# Reshaping a minibinder for a MarR family regulator

The target, a MarR family winged helix-turn-helix transcriptional regulator from Liquorilactobacillus: MSVYTTNRYFHQLYAWILQADGLTYLQYMVLLNVERQPNCSLADICQTLGLDNNTLTPVTQKLLQKEWLIKERSTADRRRWILKLTPMAVERFGKLRGQVEKLQTRLIGNSTSEFEHILRQSHALNQRLEEVLQQGELDGKSEN

The starting minibinder, 63 residues long: SRRKRRRARIIARQFLFPLLDLKEFLVEKKKAEGAGEGDEESNEEILEIVYDMAEQYYNELAQ

Structure prediction before any mutation:
């Protein structure tokens, strides 16, 4: 199974869940990390997601404009700005996260061990395919 | 694997977020089931698989 197709299907499923609230997947991930990291800054979210400030600043500004987030000065360090979910966002995001978790539970299935096994087998096959592709033709042109 | 690089971690976060999020959910689900013994090593192995798949995705996209 192509990793590209797998990722594309994931994004389609998330888009279906997020459509009612007008959120993109990246907007969802920002909200999730604000919920998981009390008193976080944008820099903390950038570090967690592995994305730079230029990527996440416009995403965060949109969420502020939509009143999913509020920005407050930290009481512990007044030079620091933190992000919080608004009361509206707490309610609506709770429902969205519940829908995402239902999808994730369905994808994992009945057994976490079985799901891990599926991942390992798919990965092993993908590695074999990649090795053949990197070597070129199957006729053994290793000498070139 | 030869795919255990800092680059693969960056790629996973940028391009394959849903599978990485699913892996984090898997870890939480295992904890809720009372697992804890030996699971840290398995969790690390699965994470490296996700990172390797993300690098493969990036390489396919760059084609």
């Amino acid at each position: 199974m192509s990793v590209y197709t797998t990722n594309r299907y994931f994004h389609q499923l998330y888009a279906w869940i997020l459509q009612a609230d007008g959120l993109t997947y990246l907007q969802y991930m920002v909200l999730l990390n604000v919920e998981r990291q009390p008193n976080c800054s944008l820099a903390d979210i950038c570090q967690t997601l592995g994305l730079d400030n230029n990527t996440l600043t416009p995403v965060t500004q949109k969420l502020l404009q939509k009143e999913w987030l509020i920005k407050e000065r930290s009481t512990a360090d007044r030079r620091r700005w933190i992000l919080k979910l608004t009361p509206m966002a707490v309610e609506r995001f709770g429902k969205l996260r519940g829908q995402v978790e239902k999808l994730q539970t369905r994808l994992i299935g009945n057994s976490t061990s079985e799901f891990e096994h599926i991942l390992r087998q798919s990965h092993a096959l993908n590695q074999r395919l990649e090795e053949v592709l990197q070597q070129g033709e199957l006729d053994g042109k290793s000498e070139n | 694997s030869r795919r255990k690089r800092r680059r693969a971690r960056i790629i996973a976060r940028q391009f394959l977020f849903p599978l990485l999020d699913l892996k984090e959910f898997l870890v939480e689900k295992k904890k809720a089931e009372g697992a804890g013994e030996g699971d840290e090593e398995s969790n690390e192995e699965i994470l490296e698989i996700v990172y390797d798949m993300a690098e493969q995705y990036y390489n396919e996209l760059a084609q």

The site is mostly helical. Binder helix 1 runs past target Leu51, Tyr25 and Phe10 toward Ile108, while helix 2 meets target Arg120, His123 and Val3. All structures and binding outcomes here are computed, and none has been checked by experiment.

Each mutant is built on and compared with the current lead, initially the starting design. Substitutions always refer to the binder.

## F17H and Q56E

Q: Binder Phe17 touches target Tyr25, and binder Gln56 touches target Val3. How do F17H and Q56E look for binding?

A: Very promising: predicted binding improves greatly, making this the current lead. His17 hydrogen-bonds to target Tyr25 and reaches Met29, while Glu56 stays on Val3 despite nearby target Glu130. A polar ring may suit position 17, but neither substitution is tested alone.

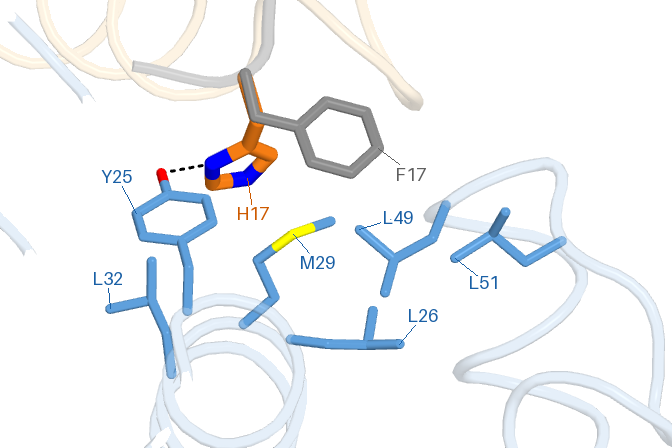
F17H near target Tyr25 and Met29, with the old side chain gray, the new one orange and target residues blue. Throughout, dashed lines are the polar contacts of just the one model drawn; the text counts only contacts that most of the models share.

## D21R and E45Q

Q: Binder Asp21 and Glu45 form salt bridges with target Arg36 and Arg120, respectively. Statement: D21R with E45Q would impair recognition. True?

A: True, and severely so in the prediction; the lead stands. No reliable binding arrangement emerges, plausibly because both acids are gone and Arg21 would repel target Arg36.

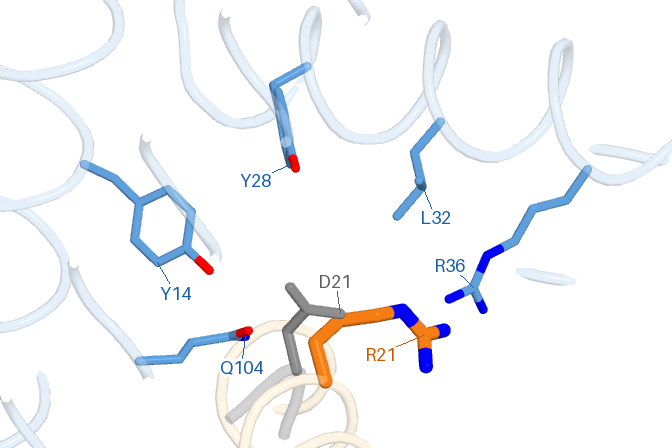
D21R near target Tyr14, Arg36 and Gln104.

## P18I

Q: Binder Pro18 sits among target Phe10, His11, Tyr14 and Tyr25. True or false: with P18I, the binder falls behind the current lead.

A: False; it is predicted to bind better, and P18I is kept. Ile18 has the same neighbours, and binder Arg6 gains bonds to target Asp52 and Thr55. Isoleucine probably suits these aromatic rings while supplying the backbone hydrogen that proline denies a helix.

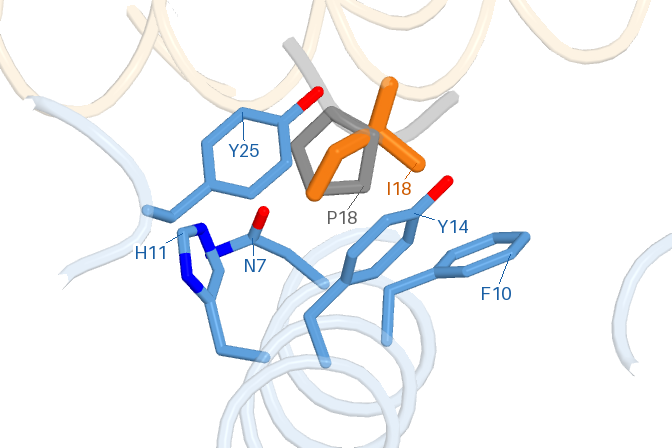
P18I among target Phe10, His11, Tyr14 and Tyr25.

## F25A and M53Q

Q: Binder Phe25 lies against target Glu101, Gln104 and Ile108, while binder Met53 grazes target Val3. How do F25A and M53Q look?

A: Very poor; predicted binding deteriorates sharply, and the pair is dropped. The model cannot place the binder reliably. Lost hydrophobic surface at either position could be responsible.

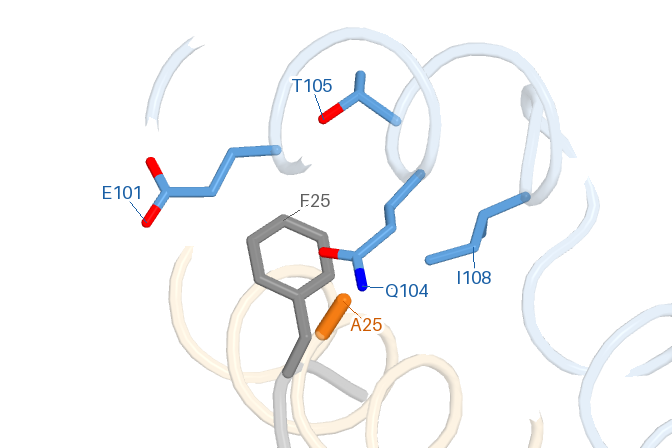
F25A near target Glu101, Gln104 and Ile108.

## I10L and L19A

Q: Binder Ile10 touches target Leu51 and Thr55, and binder Leu19 touches target Phe10. Statement: I10L with L19A would impair recognition. True?

A: True; modelled recognition is badly impaired, so the lead stays. No dependable complex is found. Alanine may leave a gap beside Phe10, though leucine's different branching at binder position 10 could also matter.

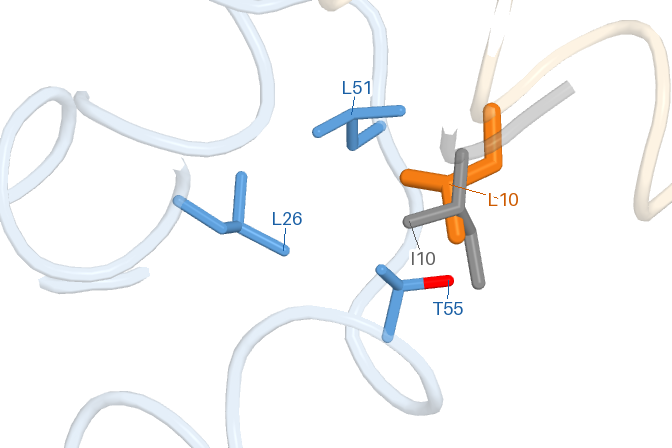
I10L near target Leu26, Leu51 and Thr55.

## I11E and F25A

Q: Binder Ile11 grazes target Asn7, and binder Phe25 still covers target Glu101, Gln104 and Ile108. True or false: with I11E and F25A, the binder no longer binds as well.

A: False; predicted binding is better, and both carry forward. Glu11 has no steady partner, Ala25 touches only Gln104, and binder His17 shifts from target Tyr25 to Leu49. These contacts do not clearly explain the gain, but the ring at position 25 appears dispensable.

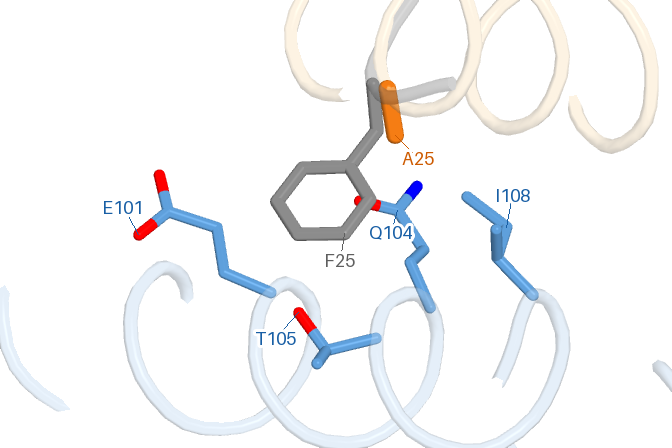
F25A beside target Gln104, Thr105 and Ile108.

## E44R and M53Q

Q: On binder helix 2, Glu44 has no steady target contact and Met53 rests against target Val3. How do E44R and M53Q look?

A: Very poor; computed binding falls steeply, and neither is kept. Arg44 finds no steady partner, and Gln53 only brushes target Val3 and Ser122. Both mutants containing M53Q fare badly, suggesting that position 53 needs a nonpolar side chain.

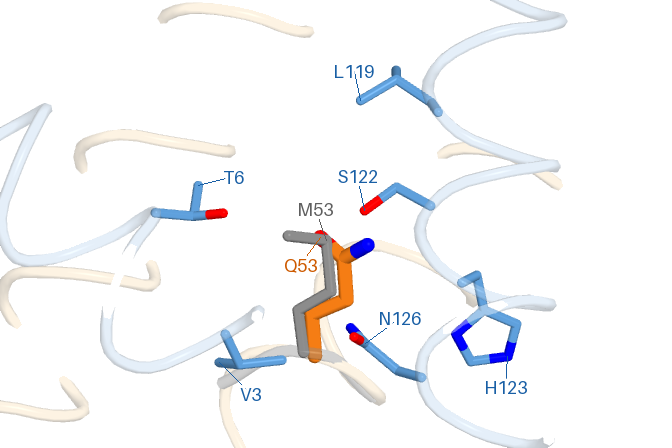
M53Q near target Val3 and Ser122.

## L22Q and Y57L

Q: Binder Leu22 contacts target Phe10, Gln104, Leu107, Ile108 and Phe115; binder Tyr57 contacts target Val3, Tyr4 and Asn7. Statement: L22Q with Y57L would impair recognition. True?

A: Not true; predicted recognition improves, giving a new lead. Gln22 touches fewer residues but hydrogen-bonds to the Gln104 backbone. Leu57 keeps tyrosine's neighbours, while binder Glu11 takes over hydrogen bonding to Asn7. The new bonds may outweigh the lost packing, though each substitution's share is unknown.

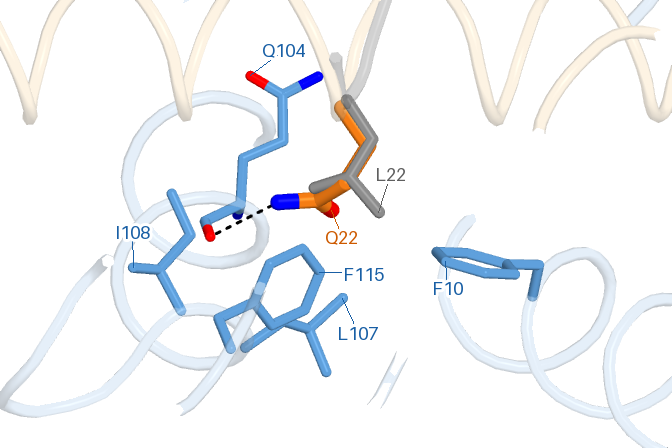
L22Q near target Phe10, Gln104 and Leu107.

## R6N and S42D

Q: Binder Arg6 bonds to target Asp52 and Thr55, and binder Ser42 to target Glu116 and Arg120. True or false: with R6N and S42D, the binder binds less well.

A: False; it is expected to bind about as well, and the lead is unchanged. Asn6 loses both bonds, while Asp42 forms a salt bridge with Arg120 but sits near the like-charged Glu116. Gains and losses may cancel.

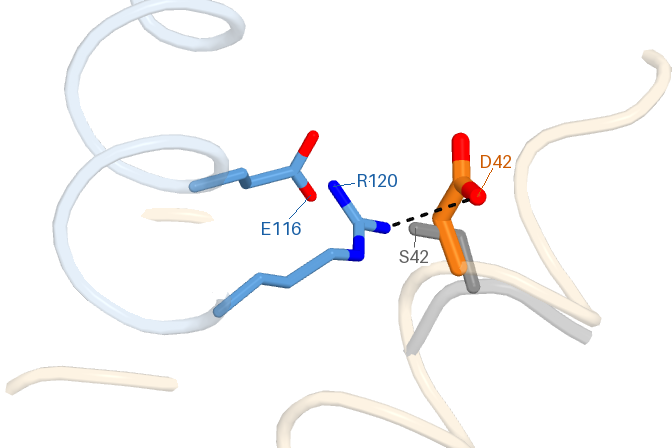
S42D beside target Glu116 and Arg120.

## R13Q and K29R

Q: Binder Arg13 touches target Gly50 and Leu51, and binder Lys29 touches target Ile108 and Thr112. How do R13Q and K29R look?

A: Unremarkable, with predicted binding about the same; neither is adopted. Gln13 hydrogen-bonds to the target backbone at Leu49, as Arg29 does at Gly109 and Asn110. These loop bonds may merely replace bonds to water.

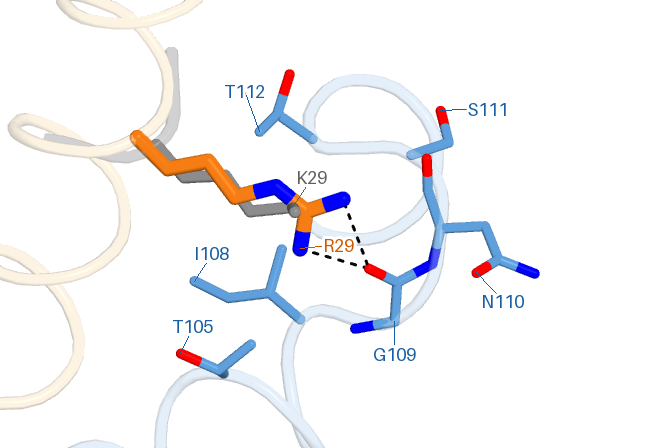
K29R near target Ile108, Gly109, Asn110 and Thr112.

## K30L and L61Q

Q: Binder Lys30 forms a salt bridge with target Glu116, and binder Leu61 touches target Tyr4. Statement: K30L with L61Q would impair recognition. True?

A: True; predicted recognition is far worse, and the lead holds. The binder's placement becomes uncertain, perhaps from losing the charge pair, the hydrophobic contact or both.

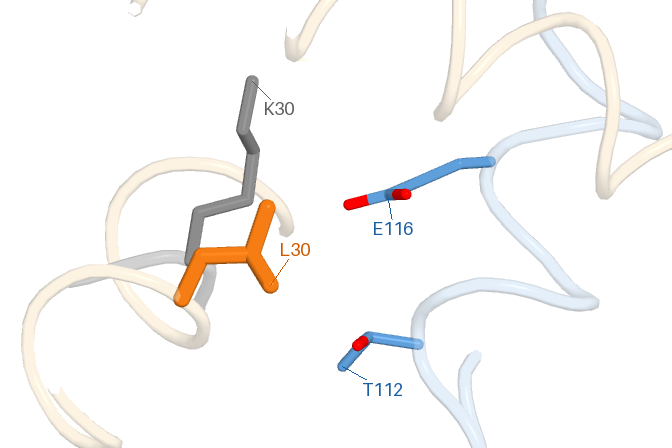
K30L beside target Thr112 and Glu116.

## H17F and I46K

Q: Binder His17 hydrogen-bonds to the backbone of target Leu49, and binder Ile46 nestles against target Glu116, Leu119 and Arg120. True or false: with H17F and I46K, the binder trails the current lead.

A: True, by a wide predicted margin, so both are discarded. There is no trustworthy complex to inspect. Phenylalanine's ring cannot make histidine's hydrogen bond, and lysine would put a charge beside Leu119 and Arg120; either could hurt.

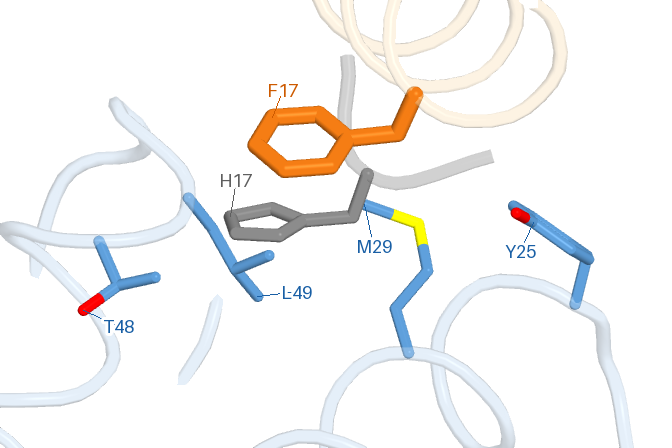
H17F near target Tyr25, Met29 and Leu49.

## I10F and L57A

Q: Binder Ile10 meets target Leu51 and Thr55, while binder Leu57 meets target Val3, Tyr4 and Asn7. How do I10F and L57A look?

A: Very poor; modelled binding deteriorates greatly, and the lead remains. Phe10 of the binder also reaches target Leu26, but binder Arg6 loses its bonds and Ala57 only skims Val3. The ring may displace helix 1, and alanine is probably too short.

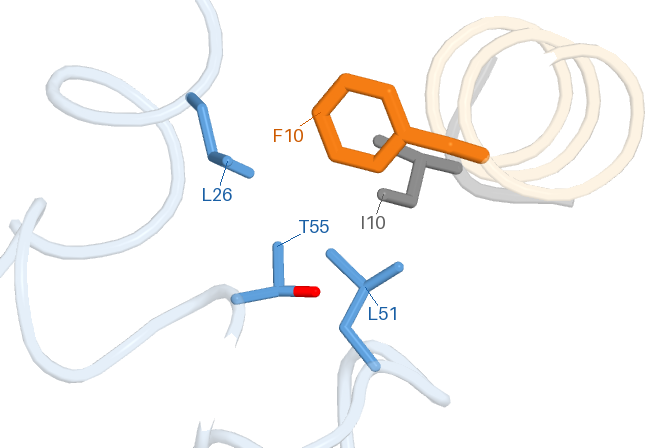
I10F near target Leu26, Leu51 and Thr55.

## R6Y and K29H

Q: Binder Arg6 bonds to target Asp52 and Thr55, and binder Lys29 lies along target Ile108 and Thr112. Statement: R6Y with K29H would impair recognition. True?

A: Not true; computed recognition stays roughly steady, and the lead is retained. Tyr6 hydrogen-bonds to both of arginine's partners, and His29 to target Thr105, possibly offsetting the lost salt bridge.

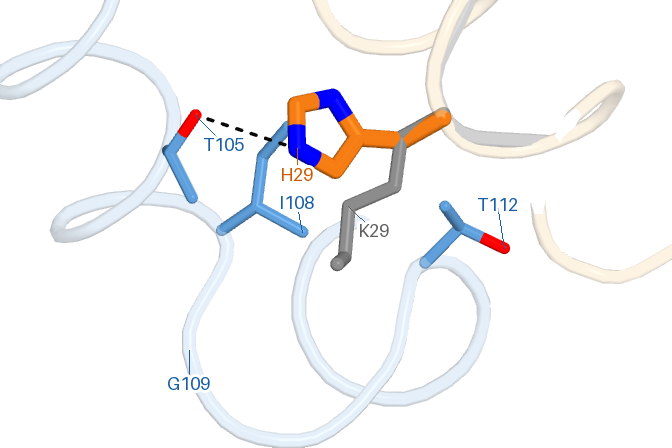
K29H near target Thr105, Ile108 and Thr112.

## E11I and K29L

Q: Binder Glu11 hydrogen-bonds to target Asn7, and binder Lys29 touches target Ile108 and Thr112. True or false: with E11I and K29L, the binder no longer binds as well.

A: False; predicted binding is about equal, and neither carries forward. Ile11 grazes Asn7, and Leu29 contacts target Thr105 and Ile108. Every residue tried at binder position 29 reaches Ile108, which may explain its tolerance.

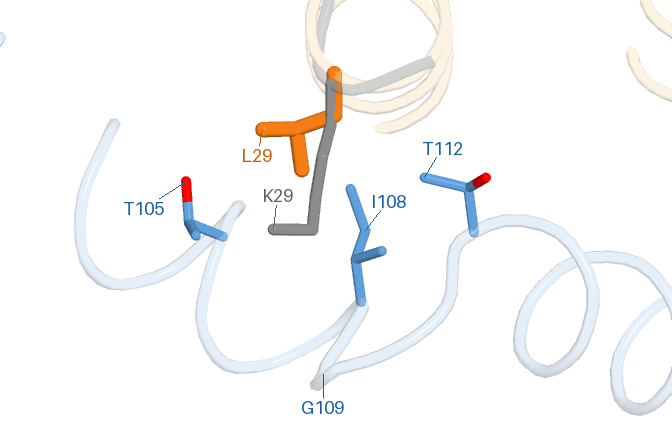
K29L beside target Thr105 and Ile108.

## K30Y and I46L

Q: Binder Lys30 pairs with target Glu116, and binder Ile46 contacts target Glu116, Leu119 and Arg120. How do K30Y and I46L look?

A: Very poor; predicted binding drops sharply, and the pair is rejected. Tyr30 replaces the salt bridge with a hydrogen bond, and Leu46 loses Leu119. Charge at position 30, shape at position 46 or both may matter.

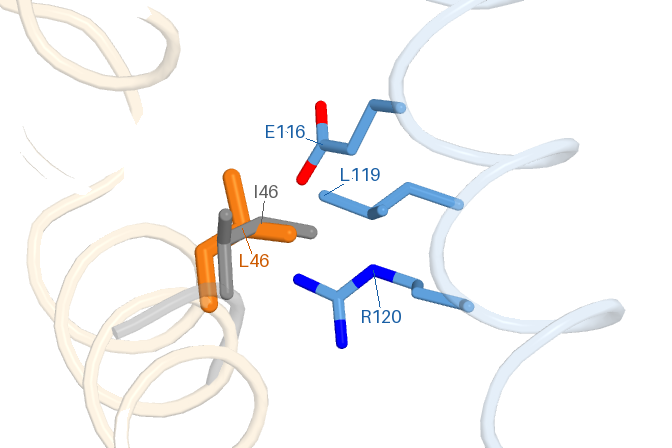
I46L beside target Glu116, Leu119 and Arg120.

## The final design

The best design carries I11E, F17H, P18I, L22Q, F25A, Q56E and Y57L, and is predicted to bind far better than the start.

Its sequence: SRRKRRRARIEARQFLHILLDQKEALVEKKKAEGAGEGDEESNEEILEIVYDMAEELYNELAQ

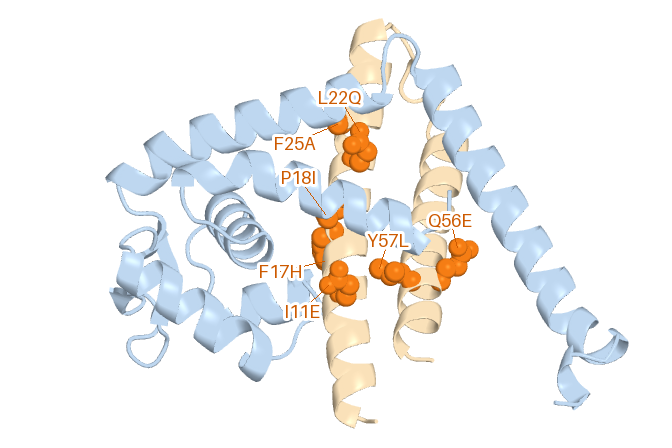
The final complex, with the target pale blue, the binder pale orange and side chains that differ from the start as orange spheres.

## What this target wants

The predictions most clearly favor isoleucine at binder position 18, against the target's aromatic cluster. Other preferences are inferred from paired substitutions.

They favor nonpolar binder residues Ile10, Leu19, Ile46, Met53, Leu57 and Leu61, covering target Leu51, Phe10, Leu119, Val3 and Tyr4. They also favor complementary charges, with binder Asp21, Lys30 and Glu45 facing target Arg36, Glu116 and Arg120, and polar binder His17 and Gln22 bonding to the target backbone.

Binder positions 6, 13, 29 and 42 look tolerant, and alanine suffices at 25. The predictions argue against removing those three charge pairs, trimming positions 19 or 57 to alanine, reshaping Ile46, or making the nonpolar contacts polar.